Fitting a nanobody to glutathione peroxidase 9

A phenylalanine juts from a strand of the target, vertebrate glutathione peroxidase 9, and all three CDR loops of the starting nanobody gather around it. Every structure and outcome here comes from computational prediction, judged at the interface, and none is measured.

Target sequence: MSIYDFFAETLEGEQVPLSIYKEKVLLIVNVYHRMNALMEMFDNLSFTVLGFPCNQFGLQSPEGNHEMLDILKYVRPGGGFVPKFPVFSKVEVNGLNEEPLFTYLKESLPFVNPVIGDIKKFYWSPIKVNDIRWNFEKFLINADGVPFKRYELHCPIETVEKDITTLL

Starting binder: QWQLVESGGGLVQAGGSLRLSCTASGFTFSDLLVAWYRQTAGNEREWVAFITDKGKPNYAKSVKGRFTISRDNAKNTVYLQMNSLKPEDTAVYYCATFRKRRRTYAIQHWGQGTPVTVSS

Folding the sequences together gives this model.
């Protein structure tokens, strides 16, 4: 099984087979900070970020799919931010309504940080041991669509950059 | 048990046409997305086309305008009409089904494949 066994929905409601990203190293993220810099670093190489907005971490992404690009541009982070990578429809990544793609990613790559966090701040149930702790977790996928490495909140971006280079 | 069976493959000259069928037994298509993939020797499967449970089609750039996907839920069958065939279309063609949960679709069933050869 690989991520190519999944479809995802765009912000416009269109279905996309993830197999269109074959032969590319992929970084699956829920946050957009520094992701444009990553795209610039690997410009013209077989790499892309795939953004999946999620509101399960402190209700920090409450906007609808049709508002997403405007919120990025004018509010969070603002300053004219335009993603240089595909952004998909908002998803749940934990709990009863988690997306099958994220169930697959979590089953393929176990948690890195053993500290789950303050359960009073979680907006999902049931809570599983492999749940994504925070929206800064990232999943690196090799060019064959196979999950390679999972990164927790405190992992330096330089480590991610090195790993991308190794897979290219 | 369930089956997902492709048929209609064969040998055809460039510029010709073929119609592939994908038929389910032991389960129904009516709430599933159905996709066609193709595979040449030594390569990974390549997406060709899909049709959603609501009948909305989409096509890979390499086949858009030449191929048409359709579904007949009463017959539990999806068709791929392939026109203006090129030697580059030579492959084993597979159908697959996907179930939607929330915003993503996940694979449910793969067919066994039907070979298509387009001679120049």
């Amino acid at each position: 099984m690989s991520i190519y066994d999944f479809f995802a929905e765009t912000l416009e409601g269109e279905q996309v087979p993830l197999s269109i990203y074959k032969e590319k190293v992929l970084l699956i993220v829920n946050v957009y900070h520094r992701m444009n810099a990553l795209m610039e670093m690997f410009d013209n190489l077989s790499f892309t970020v795939l953004g999946f907005p999620c509101n399960q971490f402190g209700l920090q992404s409450p906007e609808g799919n049709h508002e997403m690009l405007d919120i990025l541009k004018y509010v969070r982070p603002g300053g004219g931010f335009v993603p240089k990578f595909p952004v998909f429809s908002k998803v749940e990544v934990n709990g009863l309504n988690e997306e099958p793609l994220f169930t697959y990613l979590k089953e393929s790559l176990p948690f890195v940080n053993p500290v789950i966090g303050d359960i009073k701040k979680f907006y999902w149930s049931p809570i599983k041991v492999n749940d994504i702790r925070w929206n800064f977790e990232k999943f690196l996928i090799n060019a064959d669509g196979v999950p390679f490495k999972r990164y927790e909140l405190h992992c330096p971006i330089e480590t991610v950059e090195k790993d991308i280079t190794t897979l290219l | 048990q369930w089956q997902l069976v492709e048929s209609g493959g064969g040998l055809v000259q460039a510029g010709g046409s073929l119609r592939l069928s994908c038929t389910a037994s032991g389960f129904t298509f009516s709430d599933l997305l159905v996709a066609w993939y193709r595979q040449t020797a030594g390569n990974e499967r390549e997406w060709v086309a899909f049709i959603t449970d609501k009948g909305k089609p989409n096509y890979a750039k390499s086949v858009k305008g030449r191929f048409t996907i359709s579904r007949d839920n009463a017959k539990n069958t999806v068709y791929l009409q392939m026109n203006s065939l090129k030697p580059e279309d030579t492959a084993v063609y597979y159908c697959a089904t996907f179930r939607k949960r929330r915003r993503t679709y996940a694979i449910q069933h793969w067919g066994q494949g039907t070979p298509v050869t387009v001679s120049s």

Numbering is sequential along each chain, with no antibody scheme. The phenylalanine is target Phe7, surrounded by binder Leu33, Phe50, Phe98 and Tyr105. The binder's CDR3 pairs backbone to backbone with target Asp5, Phe7 and Glu9, and also meets an acidic loop around target Glu99. Each mutant is built from and compared with the working design, the best so far.

1. Q: Any predicted binding penalty from F50Y? A: None, and no bonus either. In CDR2, Tyr50 rests against target Phe7 and Gln15 as phenylalanine does, and adds a hydrogen bond to the Gln15 backbone. That bond may only repay the cost of taking the hydroxyl out of water. The binder keeps Phe50.

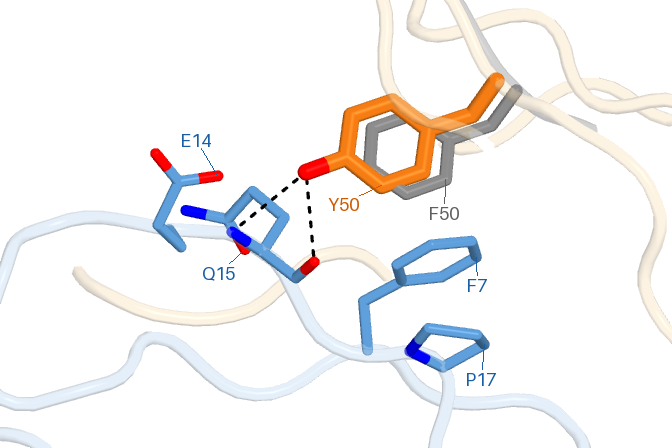
F50Y is shown with the old side chain gray, the new one orange, and target Phe7, Glu14, Gln15 and Pro17 blue. In every panel, a dashed line is a polar contact in that particular model; a bond that most other predictions lack is treated as absent in the text.

2. Q: Suppose A35L/R102H is introduced. What happens to binding? A: It is predicted to weaken greatly, and the pair is dropped. Binder Ala35 in CDR1 only grazes target Phe7, while Arg102 in CDR3 lies against target Asn97 and Glu99. The mutant cannot be placed reliably, so crowding by leucine and loss of a useful positive charge are both guesses.

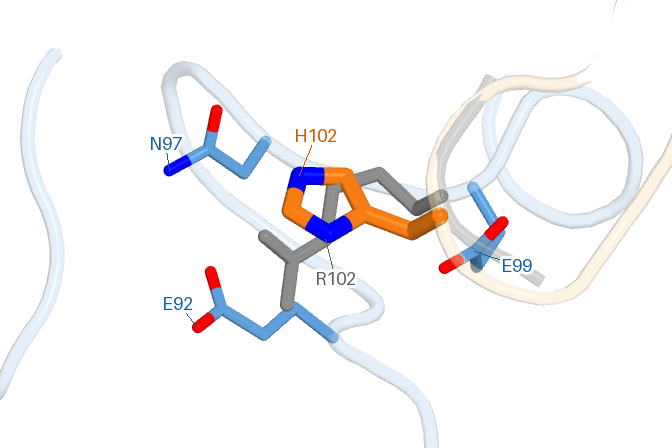
R102H is shown near target Glu92, Asn97 and Glu99.

3. Q: Where does N58D/R102E stand relative to the working design? A: Far behind in predicted binding. Binder Asn58 in CDR2 has only a glancing contact with target Gln15, and Arg102 faces the acidic loop. No dependable complex emerges. Added negative charge may repel this surface, but neither change is tested alone.

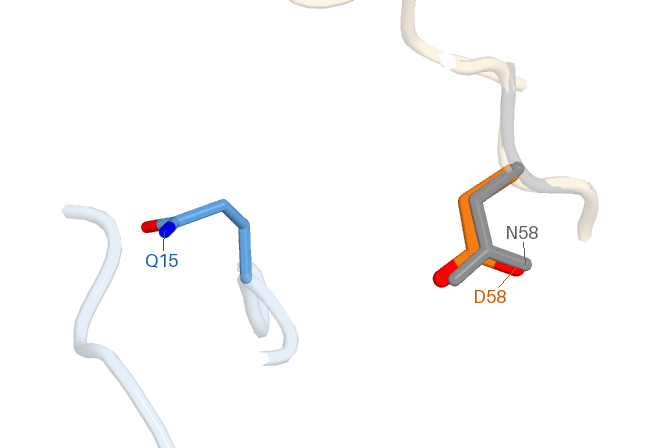
N58D is laid onto the earlier pose beside target Gln15.

4. Q: What's the binding verdict on D53E/R101K? A: Favorable: stronger predicted binding. Binder position 53 in CDR2 makes no lasting target contact with either side chain. In CDR3, Lys101 keeps arginine's contact with target Pro100 and adds a hydrogen bond to the backbone of target Leu96. That bond may help, though the changes cannot be credited separately. Both enter the working design.

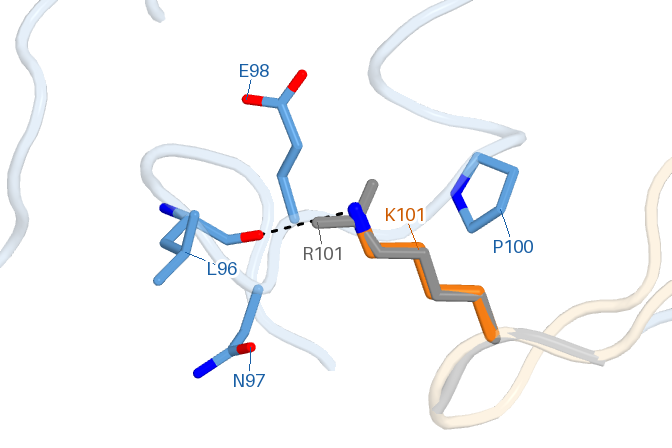
R101K is shown with target Leu96, Asn97, Glu98 and Pro100.

5. Q: Is L33N/A106F tolerated without loss of predicted affinity? A: No, much is lost. Binder Leu33 in CDR1 touches target Phe7, and Ala106 in CDR3 nestles against target Phe6 and Pro100. The mutant's placement is uncertain. Polar asparagine may suit the aromatic ring poorly, or phenylalanine may overfill alanine's space.

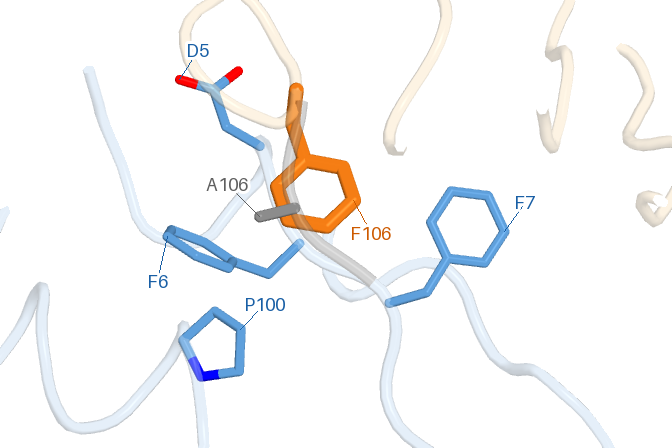
A106F is laid onto the earlier pose among target Asp5, Phe6, Phe7 and Pro100.

6. Q: Any predicted binding penalty from R103H? A: None; it's a large computed bonus. Binder Arg103 in CDR3 forms a salt bridge with target Glu9 and lies against target Ser89, Val91 and Glu99. Histidine instead hydrogen-bonds to Glu9, pairs with its backbone, and keeps the Ser89 contact and the backbone bond to Glu99. Binder Thr52 also gains contact with target Gln15. A compact polar ring seems to fit here better than a long charged chain, and His103 is carried forward.

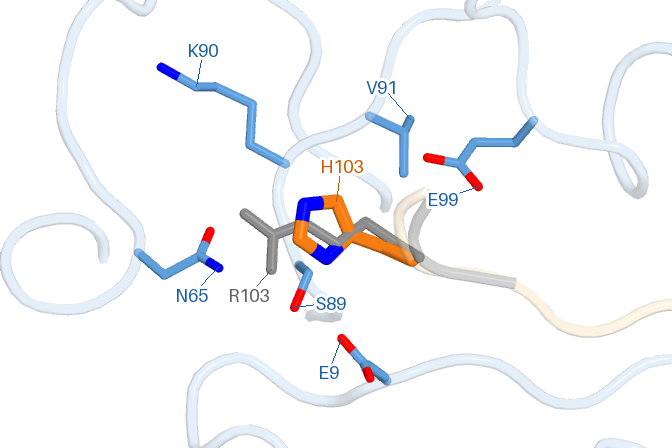
R103H is shown with target Glu9, Ser89, Val91 and Glu99.

7. Q: Suppose T104V is introduced. What happens to binding? A: It probably weakens sharply, according to the prediction. Binder Thr104 in CDR3 touches target Ala8, Glu99 and Leu101, bonding to Glu99 through both backbone and hydroxyl. The mutant has no trustworthy pose. Similarly sized valine may give up the hydroxyl's bond without reaching enough new surface to compensate.

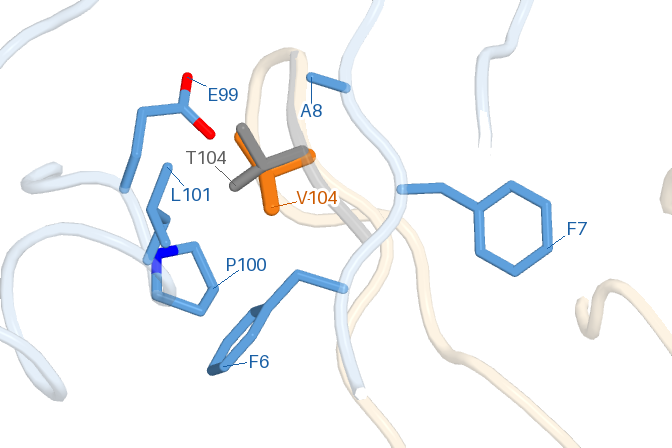
T104V is shown with target Ala8, Glu99, Pro100 and Leu101.

8. Q: Where does I107Y stand relative to the working design? A: Far behind in modelled binding. Binder Ile107 sits at the end of CDR3's paired stretch, touching target Asp5 and bonding to its backbone. With tyrosine, no convincing arrangement is found, perhaps because the bulky ring disturbs that pairing.

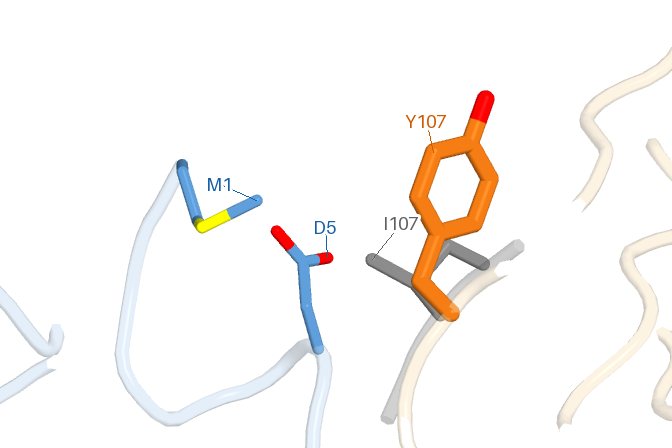
I107Y is shown beside target Met1 and Asp5.

9. Q: What's the binding verdict on Y105M/I107L? A: Unfavorable: weaker predicted binding. Both CDR3 positions keep their backbone bonds and their neighbors, target Phe7 and Gln15 for Met105 and target Asp5 for Leu107. Binder Thr52 loses target Gln15, while binder Lys56 gains a salt bridge to target Glu14. These contacts do not clearly explain the decline.

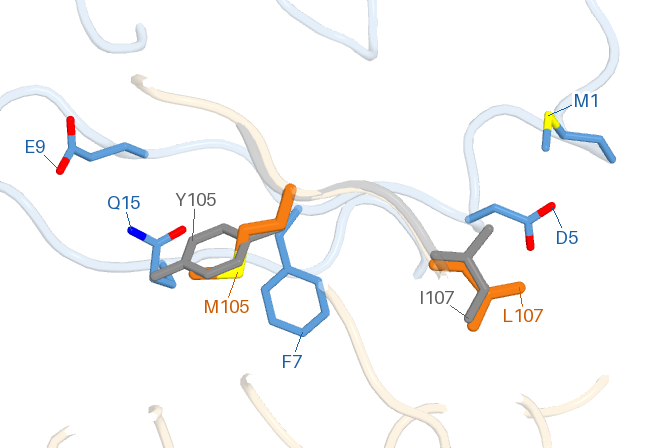
Y105M/I107L is shown with target Asp5, Phe7, Glu9 and Gln15.

10. Q: Is H103A/Y105W tolerated without loss of predicted affinity? A: No, the computed loss is large. Binder Ala103 retains the backbone bonds but lacks histidine's side-chain bond to target Glu9. Binder Trp105 keeps tyrosine's contacts, yet Thr52 parts from target Gln15 and Phe98 from target Asp5. The missing bond, the larger ring or both could be responsible.

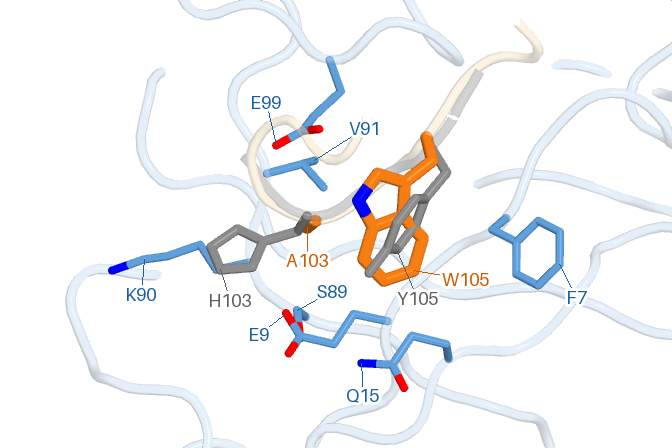
H103A/Y105W is shown with target Phe7, Glu9, Gln15 and Ser89.

11. Q: Any predicted binding penalty from T104I/I107V? A: None; a bonus is expected. Binder Ile104 loses threonine's hydroxyl bond to target Glu99 and its contact with target Leu101, but keeps the backbone bond and newly reaches target Phe6, Phe52, Val91 and Pro100. Binder Val107 holds target Asp5 as isoleucine does, and Lys56 gains a salt bridge to target Glu14. Filling a hydrophobic pocket plausibly outweighs the lost bond, although I107V may contribute too. Both changes join the working design.

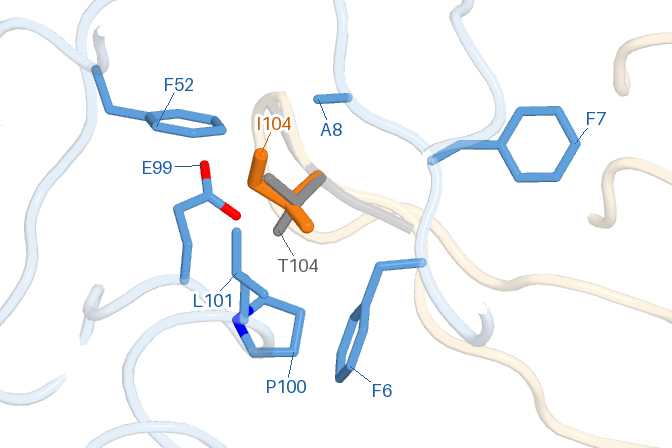
T104I is shown among target Phe6, Ala8, Phe52, Glu99 and Pro100.

12. Q: Suppose F98I/Y105W is introduced. What happens to binding? A: It is expected to weaken greatly. In CDR3, Phe98 spans target Asp5 and Phe7, whereas isoleucine reaches only Phe7. Binder Trp105 retains tyrosine's contacts, but Thr52 loses target Gln15, Lys100 its salt bridge to target Glu9, and Lys101 its bond to target Leu96. New framework contacts suggest that the altered shapes shift the binder's seating.

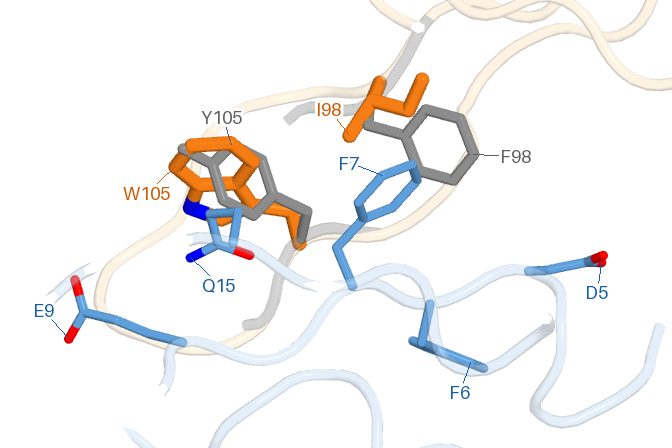
F98I/Y105W is shown with target Asp5, Phe7, Glu9 and Gln15.

13. Q: Where does Y105L/V107E stand relative to the working design? A: Far behind in computed binding. Binder Tyr105 covers target Phe7 and Gln15, and Val107 adjoins target Asp5. The mutant cannot be positioned with confidence. Losing the ring and putting a carboxylate beside an aspartate are both plausible costs.

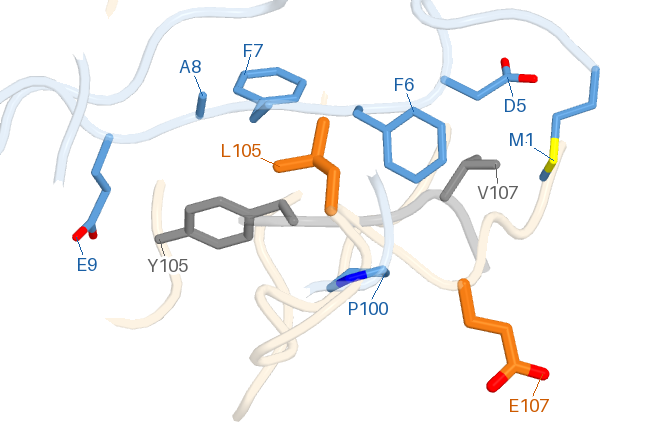
Y105L/V107E is laid onto the earlier pose along target Asp5, Phe6, Phe7 and Glu9.

14. Q: What's the binding verdict on I104W? A: Unfavorable: much weaker predicted binding. Binder Ile104 occupies the pocket lined by target Phe6, Ala8, Phe52 and Val91. Tryptophan yields no reliable complex, and although hydrophobic, it is probably too big for that space.

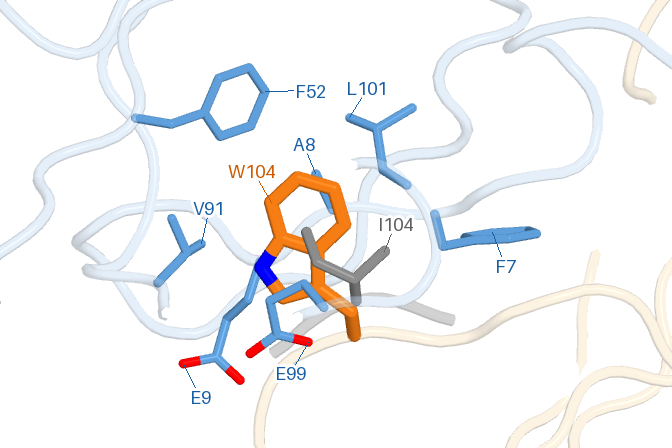
I104W is shown among target Ala8, Phe52, Val91 and Leu101.

15. Q: Is F50L tolerated without loss of predicted affinity? A: No, it falls steeply. Binder Leu50 still touches target Phe7 but loses target Gln15, as does binder Thr52, and the salt bridge from Lys100 to target Glu9 disappears. Since tyrosine is tolerated here, a flat ring spanning Phe7 and Gln15 appears to matter. Phe50 stays.

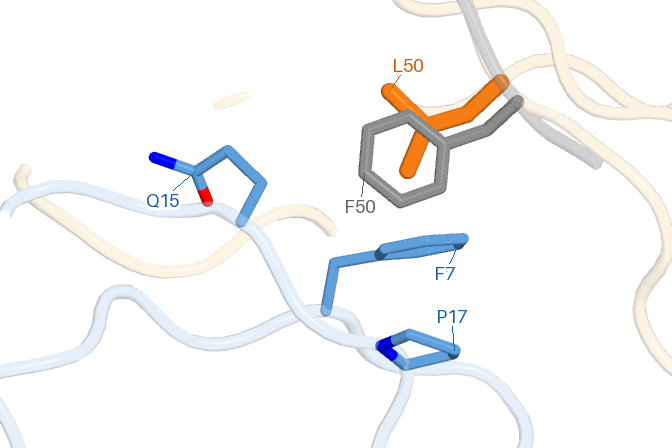
F50L is shown with target Phe7, Gln15 and Pro17.

The best design carries D53E/R101K/R103H/T104I/I107V. It is predicted to bind far better than the start, through a confidently modelled interface.

Final binder: QWQLVESGGGLVQAGGSLRLSCTASGFTFSDLLVAWYRQTAGNEREWVAFITEKGKPNYAKSVKGRFTISRDNAKNTVYLQMNSLKPEDTAVYYCATFRKKRHIYAVQHWGQGTPVTVSS

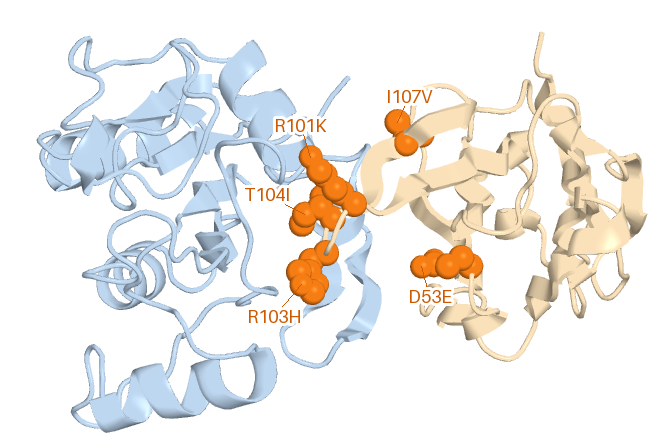
The final complex is shown with the target pale blue, the binder pale orange, and side chains that differ from the start as orange spheres.

What does this target want? The predictions favor a CDR3 backbone paired with target Asp5, Phe7 and Glu9. Along it, they favor compact, polar His103, an aliphatic Ile104 sized to its pocket, and modest side chains at binder positions 106 and 107. Around target Phe7 they favor an aromatic ring at binder position 50 and keeping Leu33, Phe98 and Tyr105, though those three are changed only in pairs. Positive side chains at binder positions 100 to 102 appear to suit the acidic surroundings. The predictions argue against valine at binder position 104, bulky rings at 104 and 107, and, less certainly, a ring at 106, tryptophan at 105 and negative charge facing target Asp5 or Glu99.